# Substitutions in a nanobody directed at a bacterial DUF3870 protein

The target is a bacterial DUF3870 domain-containing protein.

Target sequence: MKKDLVFISGYAKLPGGISAADIYTSVGIGVLVSRSTGEILEADCTLVTDVGRKFIKSILVGKNLRDFVAIEEDINDNYFGPARKALVSATKKCHEKYISIIEGLETRDY

Starting nanobody, numbered sequentially rather than by an antibody scheme: QVQLVESGGGLVQVGGSLRLSCVVSGSISSIDQMGWYRQAPGKRREMVADIVSKGSALYAGSVKGRFTISRDNAKKTSYLQMNNVKPEDTGVYYCRLHDQDHYWGQGTQVTVSS

Here is the predicted structure of the unmutated complex.
């Protein structure tokens, strides 16, 4: 793996009110990002359907993880389903981790 | 509680220069990322530039080499120096904080005229 690439993931809970016997579920986002530029090279998520995973991948790949607004707007405008807010939140966590990495902060959390 | 105050917008001739400022005030202890966005009529808001506290900057391709973002951490201020402006730079320019989705500036109009 190239020295410039980093893997970043983020998870968020799906909205409450789902009647699946109080089973809590979450959605995850994983991205492979250029450390030096912030470009998202690969992306995946834990949505159940292949169409859903491909769609979220298409929103993320080629964008810059520093520009969370562009990602948030695309999800909010084009994703209609119960995971929308969780996808936005999970992606926001990825963004925040990337900013911490380039600021030299996250390397000391563990 | 946290406020963003933008200044420096206005009318500028093609090829001219303009400097925008965004001052953050209120109860905020640190600012990891400060950014500038713009929105032309009928278009989506787009990133122009951002800068993190240690000075690393990212630019949209359309402004690279013409615009420069900088920041003064002590004053909680970011600056956008716009040089060699073009008609496509016309729009409302917004300041944004990285930490919170709701920390937008009010926006300042930049109009590039021939």
């Amino acid at each position: 793996m190239k020295k410039d690439l980093v893997f970043i993931s983020g998870y968020a809970k799906l909205p409450g009110g789902i009647s699946a016997a109080d089973i809590y579920t979450s959605v995850g986002i994983g991205v492979l990002v250029s450390r030096s530029t912030g470009e998202i090279l690969e992306a995946d998520c834990t949505l159940v359907t292949d169409v859903g995973r491909k769609f979220i991948k298409s929103i993320l790949v080629g964008k810059n993880l520093r520009d969370f607004v562009a990602i948030e707007e695309d999800i909010n405008d084009n994703y209609f389903g119960p995971a929308r807010k969780a996808l936005v939140s999970a992606t926001k966590k990825c963004h925040e981790k990337y900013i911490s990495i380039i600021e030299g902060l996250e390397t000391r959390d563990y | 509680q946290v406020q963003l105050v933008e200044s420096g917008g206005g009318l500028v001739q093609v090829g001219g220069s303009l400097r925008l400022s965004c001052v953050v005030s209120g109860s905020i202890s640190s600012i990891d990322q400060m950014g500038w966005y713009r929105q032309a009529p009928g278009k989506r808001r787009e990133m122009v530039a951002d800068i993190v506290s240690k000075g690393s900057a990212l630019y949209a391709g359309s402004v690279k080499g013409r615009f420069t973002i900088s920041r003064d951490n002590a004053k909680k201020t970011s600056y956008l120096q716009m040089n060699n402006v073009k008609p496509e730079d016309t729009g409302v320019y917004y300041c944004r904080l990285h930490d919170q989705d709701h920390y937008w500036g009010q926006g300042t109009q930049v109009t590039v005229s021939s």

All structures and binding outcomes here are computed, and none has been checked by experiment.

## Round 1

The binder's Gln33 in CDR1 changes to Asn, and Ala57 in CDR2 to Val. The pair is predicted to be strongly deleterious. Gln33 originally hydrogen-bonds to the backbone of target Arg66, a loop residue that Ala57 only grazes. The shorter amide may fall short of that bond, but the variant has no reliable pose in which to check.

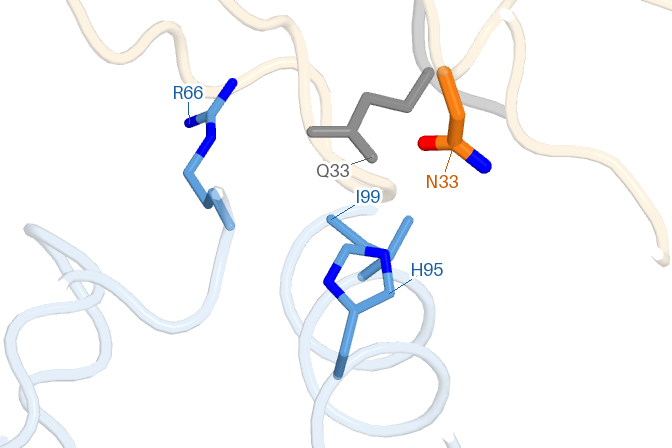
Gln33 to Asn, overlaid on the earlier pose near Arg66, His95 and Ile99, with the old side chain gray, the new one orange and target residues blue. Only one of the repeated predictions is pictured each time, with dashes for its possible hydrogen bonds; only those that persist from model to model count as bonds in the text.

## Round 2

With Ser56 to Met and Ala57 to Glu in CDR2, the nanobody is predicted to bind more weakly. Ser56 hydrogen-bonds to target Arg66 through both backbone and side chain, and methionine lacks its hydroxyl. This variant cannot be placed with confidence either, so the starting design remains the incumbent.

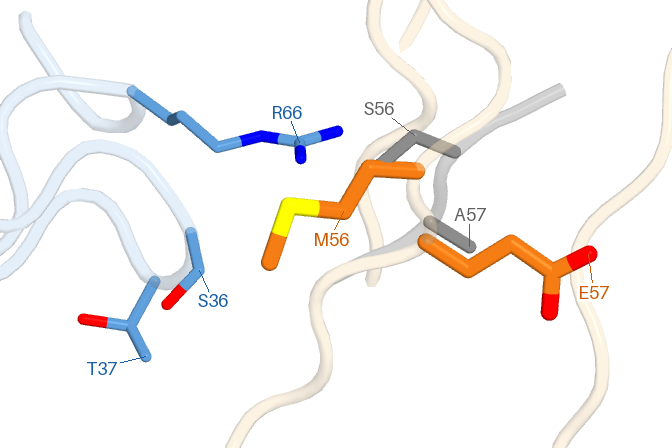
Ser56 to Met and Ala57 to Glu, overlaid on the earlier pose near target Ser36, Thr37 and Arg66.

## Round 3

Ser30 to Arg in CDR1, together with Leu58 to Phe in CDR2, is predicted to be beneficial, and both are carried forward. Arg30 brushes target Leu105, whereas serine had no stable partner. Phe58 lies against target Asn64 and Arg66, as leucine did, and binder His98 loses a hydrogen bond to target His95. These contacts do not readily explain the gain.

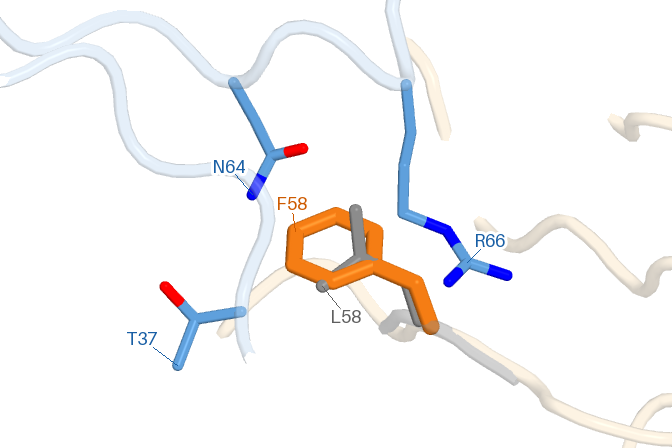
Leu58 to Phe beside target Thr37, Asn64 and Arg66.

## Round 4

The substitutions are Asp32 to Arg in CDR1, Val52 to Ile and Phe58 to Val in CDR2, and His102 to Tyr in CDR3. The variant is predicted to bind more tightly and becomes the incumbent.

Asp32 sat near the like-charged Glu103 on a target helix. Arg32 instead forms a salt bridge with it, packs against Ile99, and hydrogen-bonds to Ser100 and the Glu96 backbone. Binder Arg30 now pairs with Glu103 too. Tyr102 rests on target Lys92 and His95 and hydrogen-bonds to His95 and Glu96, whereas histidine only skimmed Glu72.

Binder residue 52 shifts from target Ile99 and Glu103 to Ile102, Val58 retains contact with Arg66, and binder Ser53 and Lys54 give up hydrogen bonds to Glu103. Charge reversal and the new aromatic contact plausibly contribute, though neither is isolated.

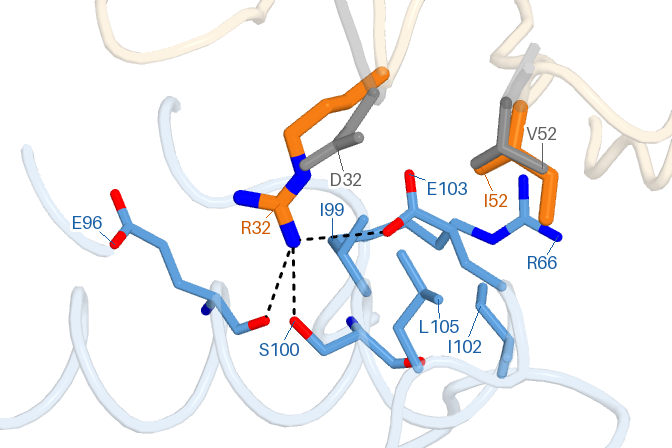
Asp32 to Arg and Val52 to Ile among target Arg66, Glu96, Ile99, Ser100, Ile102 and Glu103.

## Round 5

Combining Arg30 to Thr, Ser56 to Glu and Ala57 to Val is predicted to be highly damaging. Glu56 gains a salt bridge to target Arg66, which Val57 merely grazes. However, Thr30 cannot replace the bridge to Glu103, and binder Tyr102 loses its hydrogen bond to Glu96. The new ion pair evidently does not offset the other changes.

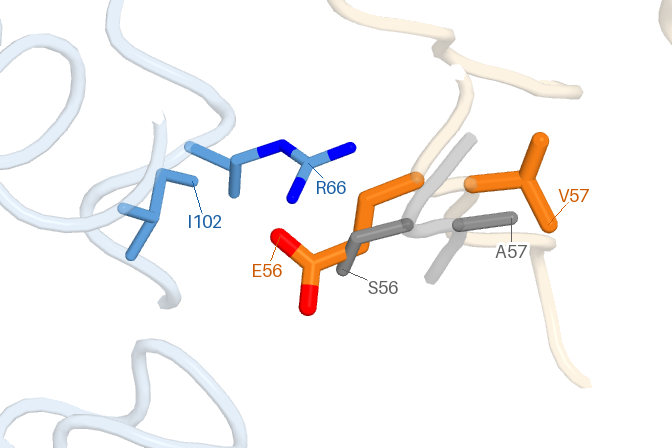
Ser56 to Glu and Ala57 to Val near target Arg66 and Ile102.

## Round 6

Arg30 to Met and Ser56 to Asn are together predicted to be deleterious. Asn56 preserves serine's hydrogen bonding to target Arg66, but uncharged Met30 makes no lasting contact. Losing the Glu103 salt bridge is a likely cost, although binder Gln33 also drops a hydrogen bond it has been making to target His95.

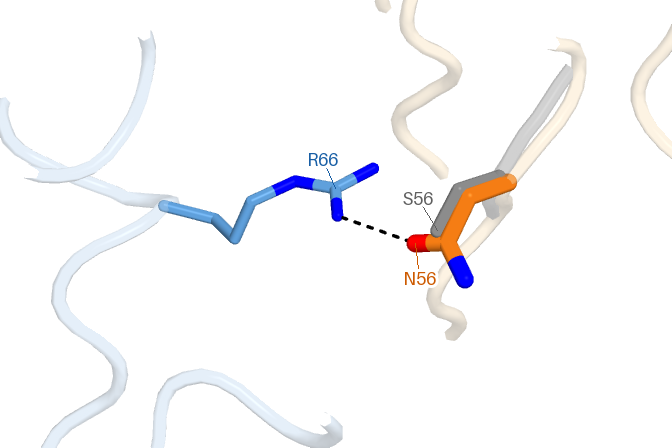
Ser56 to Asn next to target Arg66.

## Round 7

When Arg32 changes to Tyr and His98 in CDR3 to Thr, the nanobody is predicted to bind far more weakly. Tyr32 settles against target Leu105, abandoning arginine's contacts along the helix, and Thr98 loses histidine's light touch on His95 and Glu96. Binder Arg30 also lets go of Glu103. Ser53 regains hydrogen bonds to that glutamate, but these appear a poor exchange for the salt bridges.

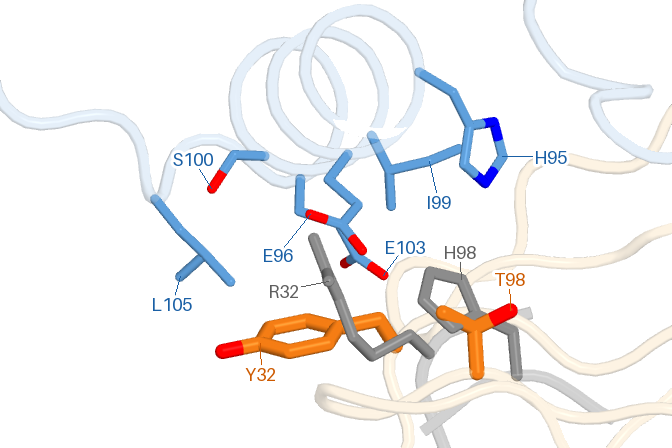
Arg32 to Tyr and His98 to Thr near target His95, Glu96, Ile99, Ser100, Glu103 and Leu105.

## Round 8

Gly55 to Ser in CDR2 accompanies His98 to Tyr and Asp99 to Ser in CDR3. The set is predicted to be advantageous, and all three enter the incumbent. Tyr98 packs against target Glu96 and Ile99, while binder positions 55 and 99 have no stable partner before or after. Binder Ile52 adds packing on Arg66 and Ile99, though Arg32 leaves Ile99.

The larger ring may cover the helix better than histidine. Removing an aspartate could also help against this acidic surface, and the round cannot separate these effects.

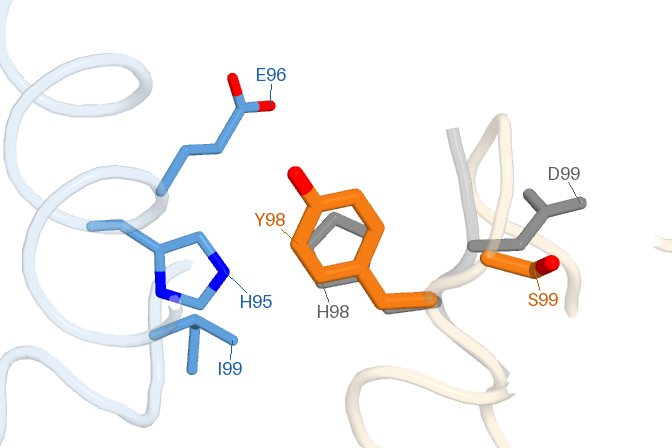
His98 to Tyr and Asp99 to Ser near target His95, Glu96 and Ile99.

## Round 9

A variant carrying Arg32 to Ser, Ser53 to His and Tyr98 to Met is predicted to bind more weakly. Met98 covers the same target residues as tyrosine, and His53 in CDR2 makes only glancing contact with Glu103. Ser32 hydrogen-bonds to Glu103 but forfeits the salt bridge and the bond to Ser100, suggesting that charge and reach matter here.

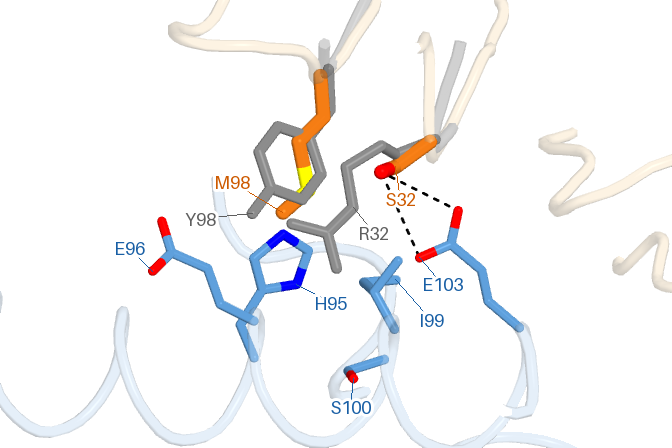
Arg32 to Ser and Tyr98 to Met beside target Glu96, Ile99, Ser100 and Glu103.

## Round 10

Ile52 to Leu, Ser53 to Asp, Ser56 to Asn and Tyr102 to Val are jointly predicted to be severely deleterious. Leu52 keeps isoleucine's partners, Asn56 adds a hydrogen bond to target Glu106, and Asp53 finds no partner. Val102 loses all of tyrosine's contacts with Lys92, His95 and Glu96. That is the most visible cost, though extra negative charge near an acidic helix may add to it.

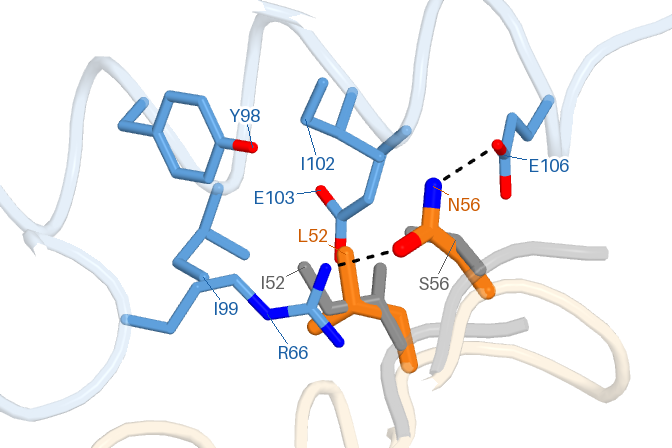
Ile52 to Leu and Ser56 to Asn near target Arg66, Ile99, Ile102 and Glu106.

## Round 11

The next variant has Arg30 to Phe, Ser55 to Gln and Tyr98 to Arg, and is predicted to bind much more weakly. Arg98 forms a salt bridge with target Glu96 but no longer covers Ile99. Phe30 loses the Glu103 bridge, and Gln55 stays out of contact. Binder Gln33 and Ile52 also release Arg66, so the damage may be spread across the interface.

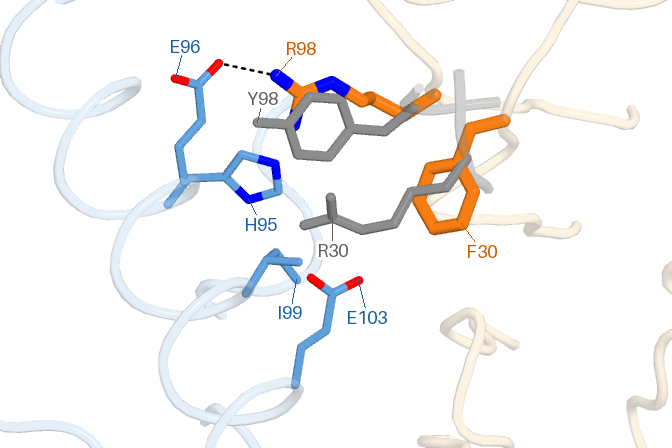
Tyr98 to Arg and Arg30 to Phe near target Glu96, Ile99 and Glu103.

## Round 12

Taken together, Arg30 to His, Ser53 to Leu and Ser56 to Ala are predicted to be damaging. His30, shorter than arginine and mostly uncharged, scarcely reaches target Glu103, and Leu53 contacts nothing consistently. Ala56 keeps its backbone bond to Arg66 but has no hydroxyl to offer. Either polar loss could account for the result.

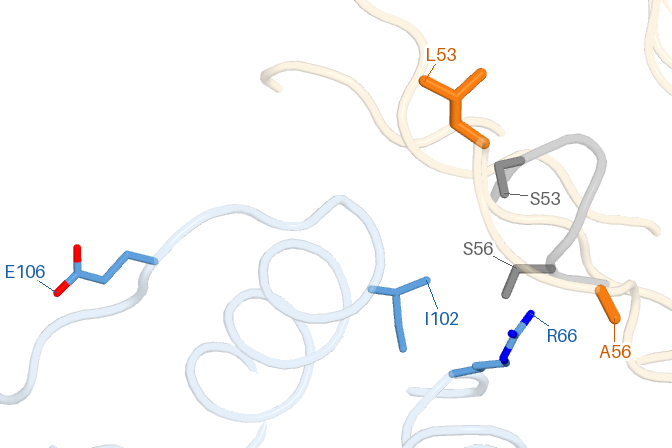
Ser56 to Ala and Ser53 to Leu near target Arg66, Ile102 and Glu106.

## Round 13

Asp50 to Glu and Ile52 to Gln in CDR2, with Arg96 to Trp in CDR3, are predicted to be strongly deleterious. Glu50 preserves the salt bridge to target Arg66. Polar Gln52 loses Ile99, Trp96 loses arginine's packing on Val69, and binder Tyr98 comes away from Glu96 and Ile99. Poorer coverage of hydrophobic side chains is a reasonable explanation.

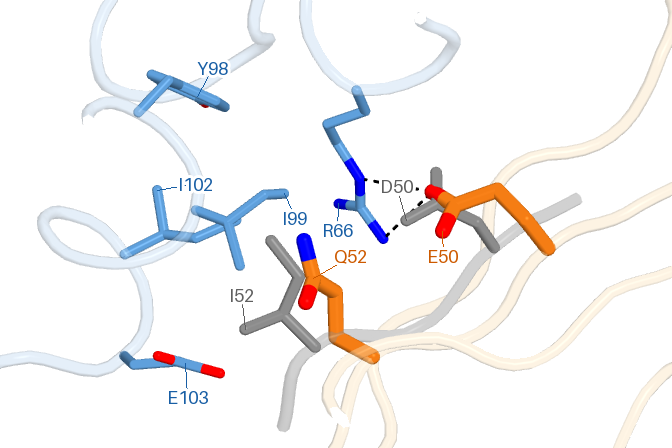
Ile52 to Gln and Asp50 to Glu near target Arg66, Ile99 and Ile102.

## Round 14

With Asp50 to Asn and Ile52 to Phe, the design is predicted to bind far more weakly. Asparagine removes the charge that pairs with target Arg66, and phenylalanine may be too bulky for isoleucine's place among Arg66, Ile99 and Ile102. No dependable pose emerges, so both explanations remain conjecture.

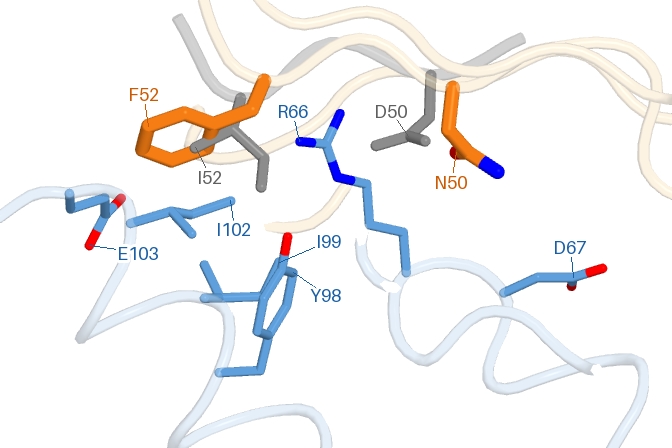
Ile52 to Phe and Asp50 to Asn near target Arg66, Asp67, Ile99 and Ile102.

## Round 15

Changing Arg32 to Gly, Gln33 to Asn and Val58 to Glu is predicted to be highly damaging. Glu58 keeps valine's packing on target Thr37 and Arg66 without forming a salt bridge. Gly32 surrenders the bonds to Ser100 and Glu103, and Asn33 misses the Arg66 backbone, consistent with the idea from round 1. Both CDR1 positions seem to need length.

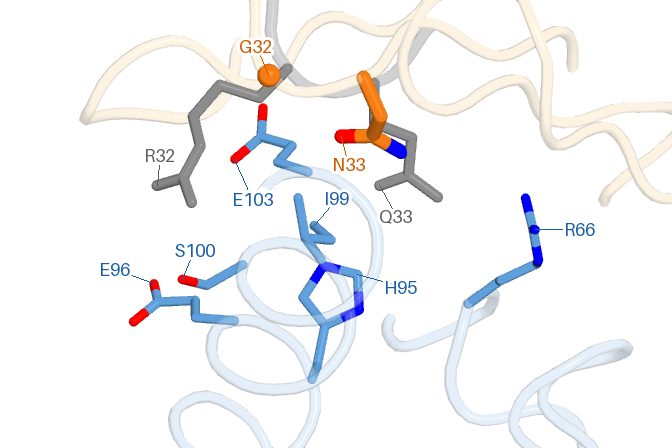
Arg32 to Gly and Gln33 to Asn near target Arg66, Ile99, Ser100 and Glu103.

## Round 16

Ser55 to Leu with Tyr102 to Asn is predicted to be deleterious. Binder position 55 still has no stable partner. Asn102 leaves target Lys92, His95 and Glu96 and only brushes Phe68, Val69 and Glu72. As in round 10, losing the aromatic ring is the likelier cause.

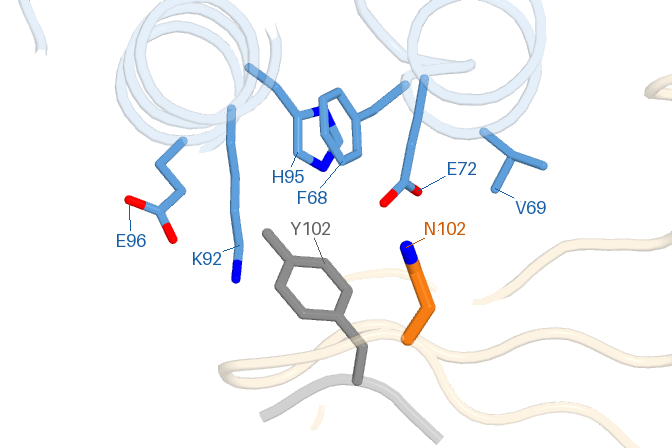
Tyr102 to Asn among target Phe68, Val69, Glu72, Lys92, His95 and Glu96.

## What the target asks of a binder

The best design is the incumbent from round 8. It has a confidently modelled interface and is predicted to bind much more tightly than the starting nanobody.

Final sequence: QVQLVESGGGLVQVGGSLRLSCVVSGSISRIRQMGWYRQAPGKRREMVADIISKSSAVYAGSVKGRFTISRDNAKKTSYLQMNNVKPEDTGVYYCRLYSQDYYWGQGTQVTVSS

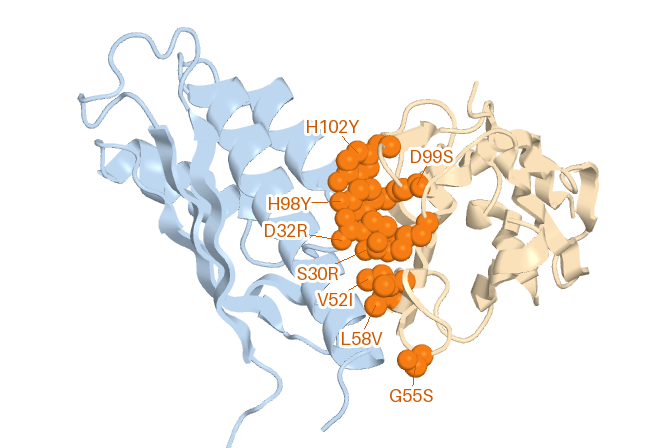
The final complex, with the target pale blue, the binder pale orange and side chains that differ from the start as orange spheres.

Along the target helix from Lys92 to Glu103, the predictions favor long, positive side chains at binder positions 30 and 32, facing Glu103. They also favor tyrosines at 98 and 102, covering Lys92, His95, Glu96 and Ile99, and an aliphatic residue at 52 against Ile99 and Ile102.

Around the target's Arg66 loop, the favored binder has an acid at 50, a glutamine at 33 that reaches the backbone, serine at 56 and valine at 58. Binder Arg96 packs on Val69. The framework completes the interface, with Tyr37, Met47 and Trp104 on Asp67 and Val69, and Arg44 pairing with Glu73, Asp74 and Asp77, although these positions are never varied.

The predictions argue against removing either CDR1 arginine, shortening Gln33, shrinking Tyr102, or placing a polar or aromatic residue at 52. A new salt bridge does not rescue a design that loses established contacts. Because every round combines substitutions, each of these preferences is an inference from the overall pattern.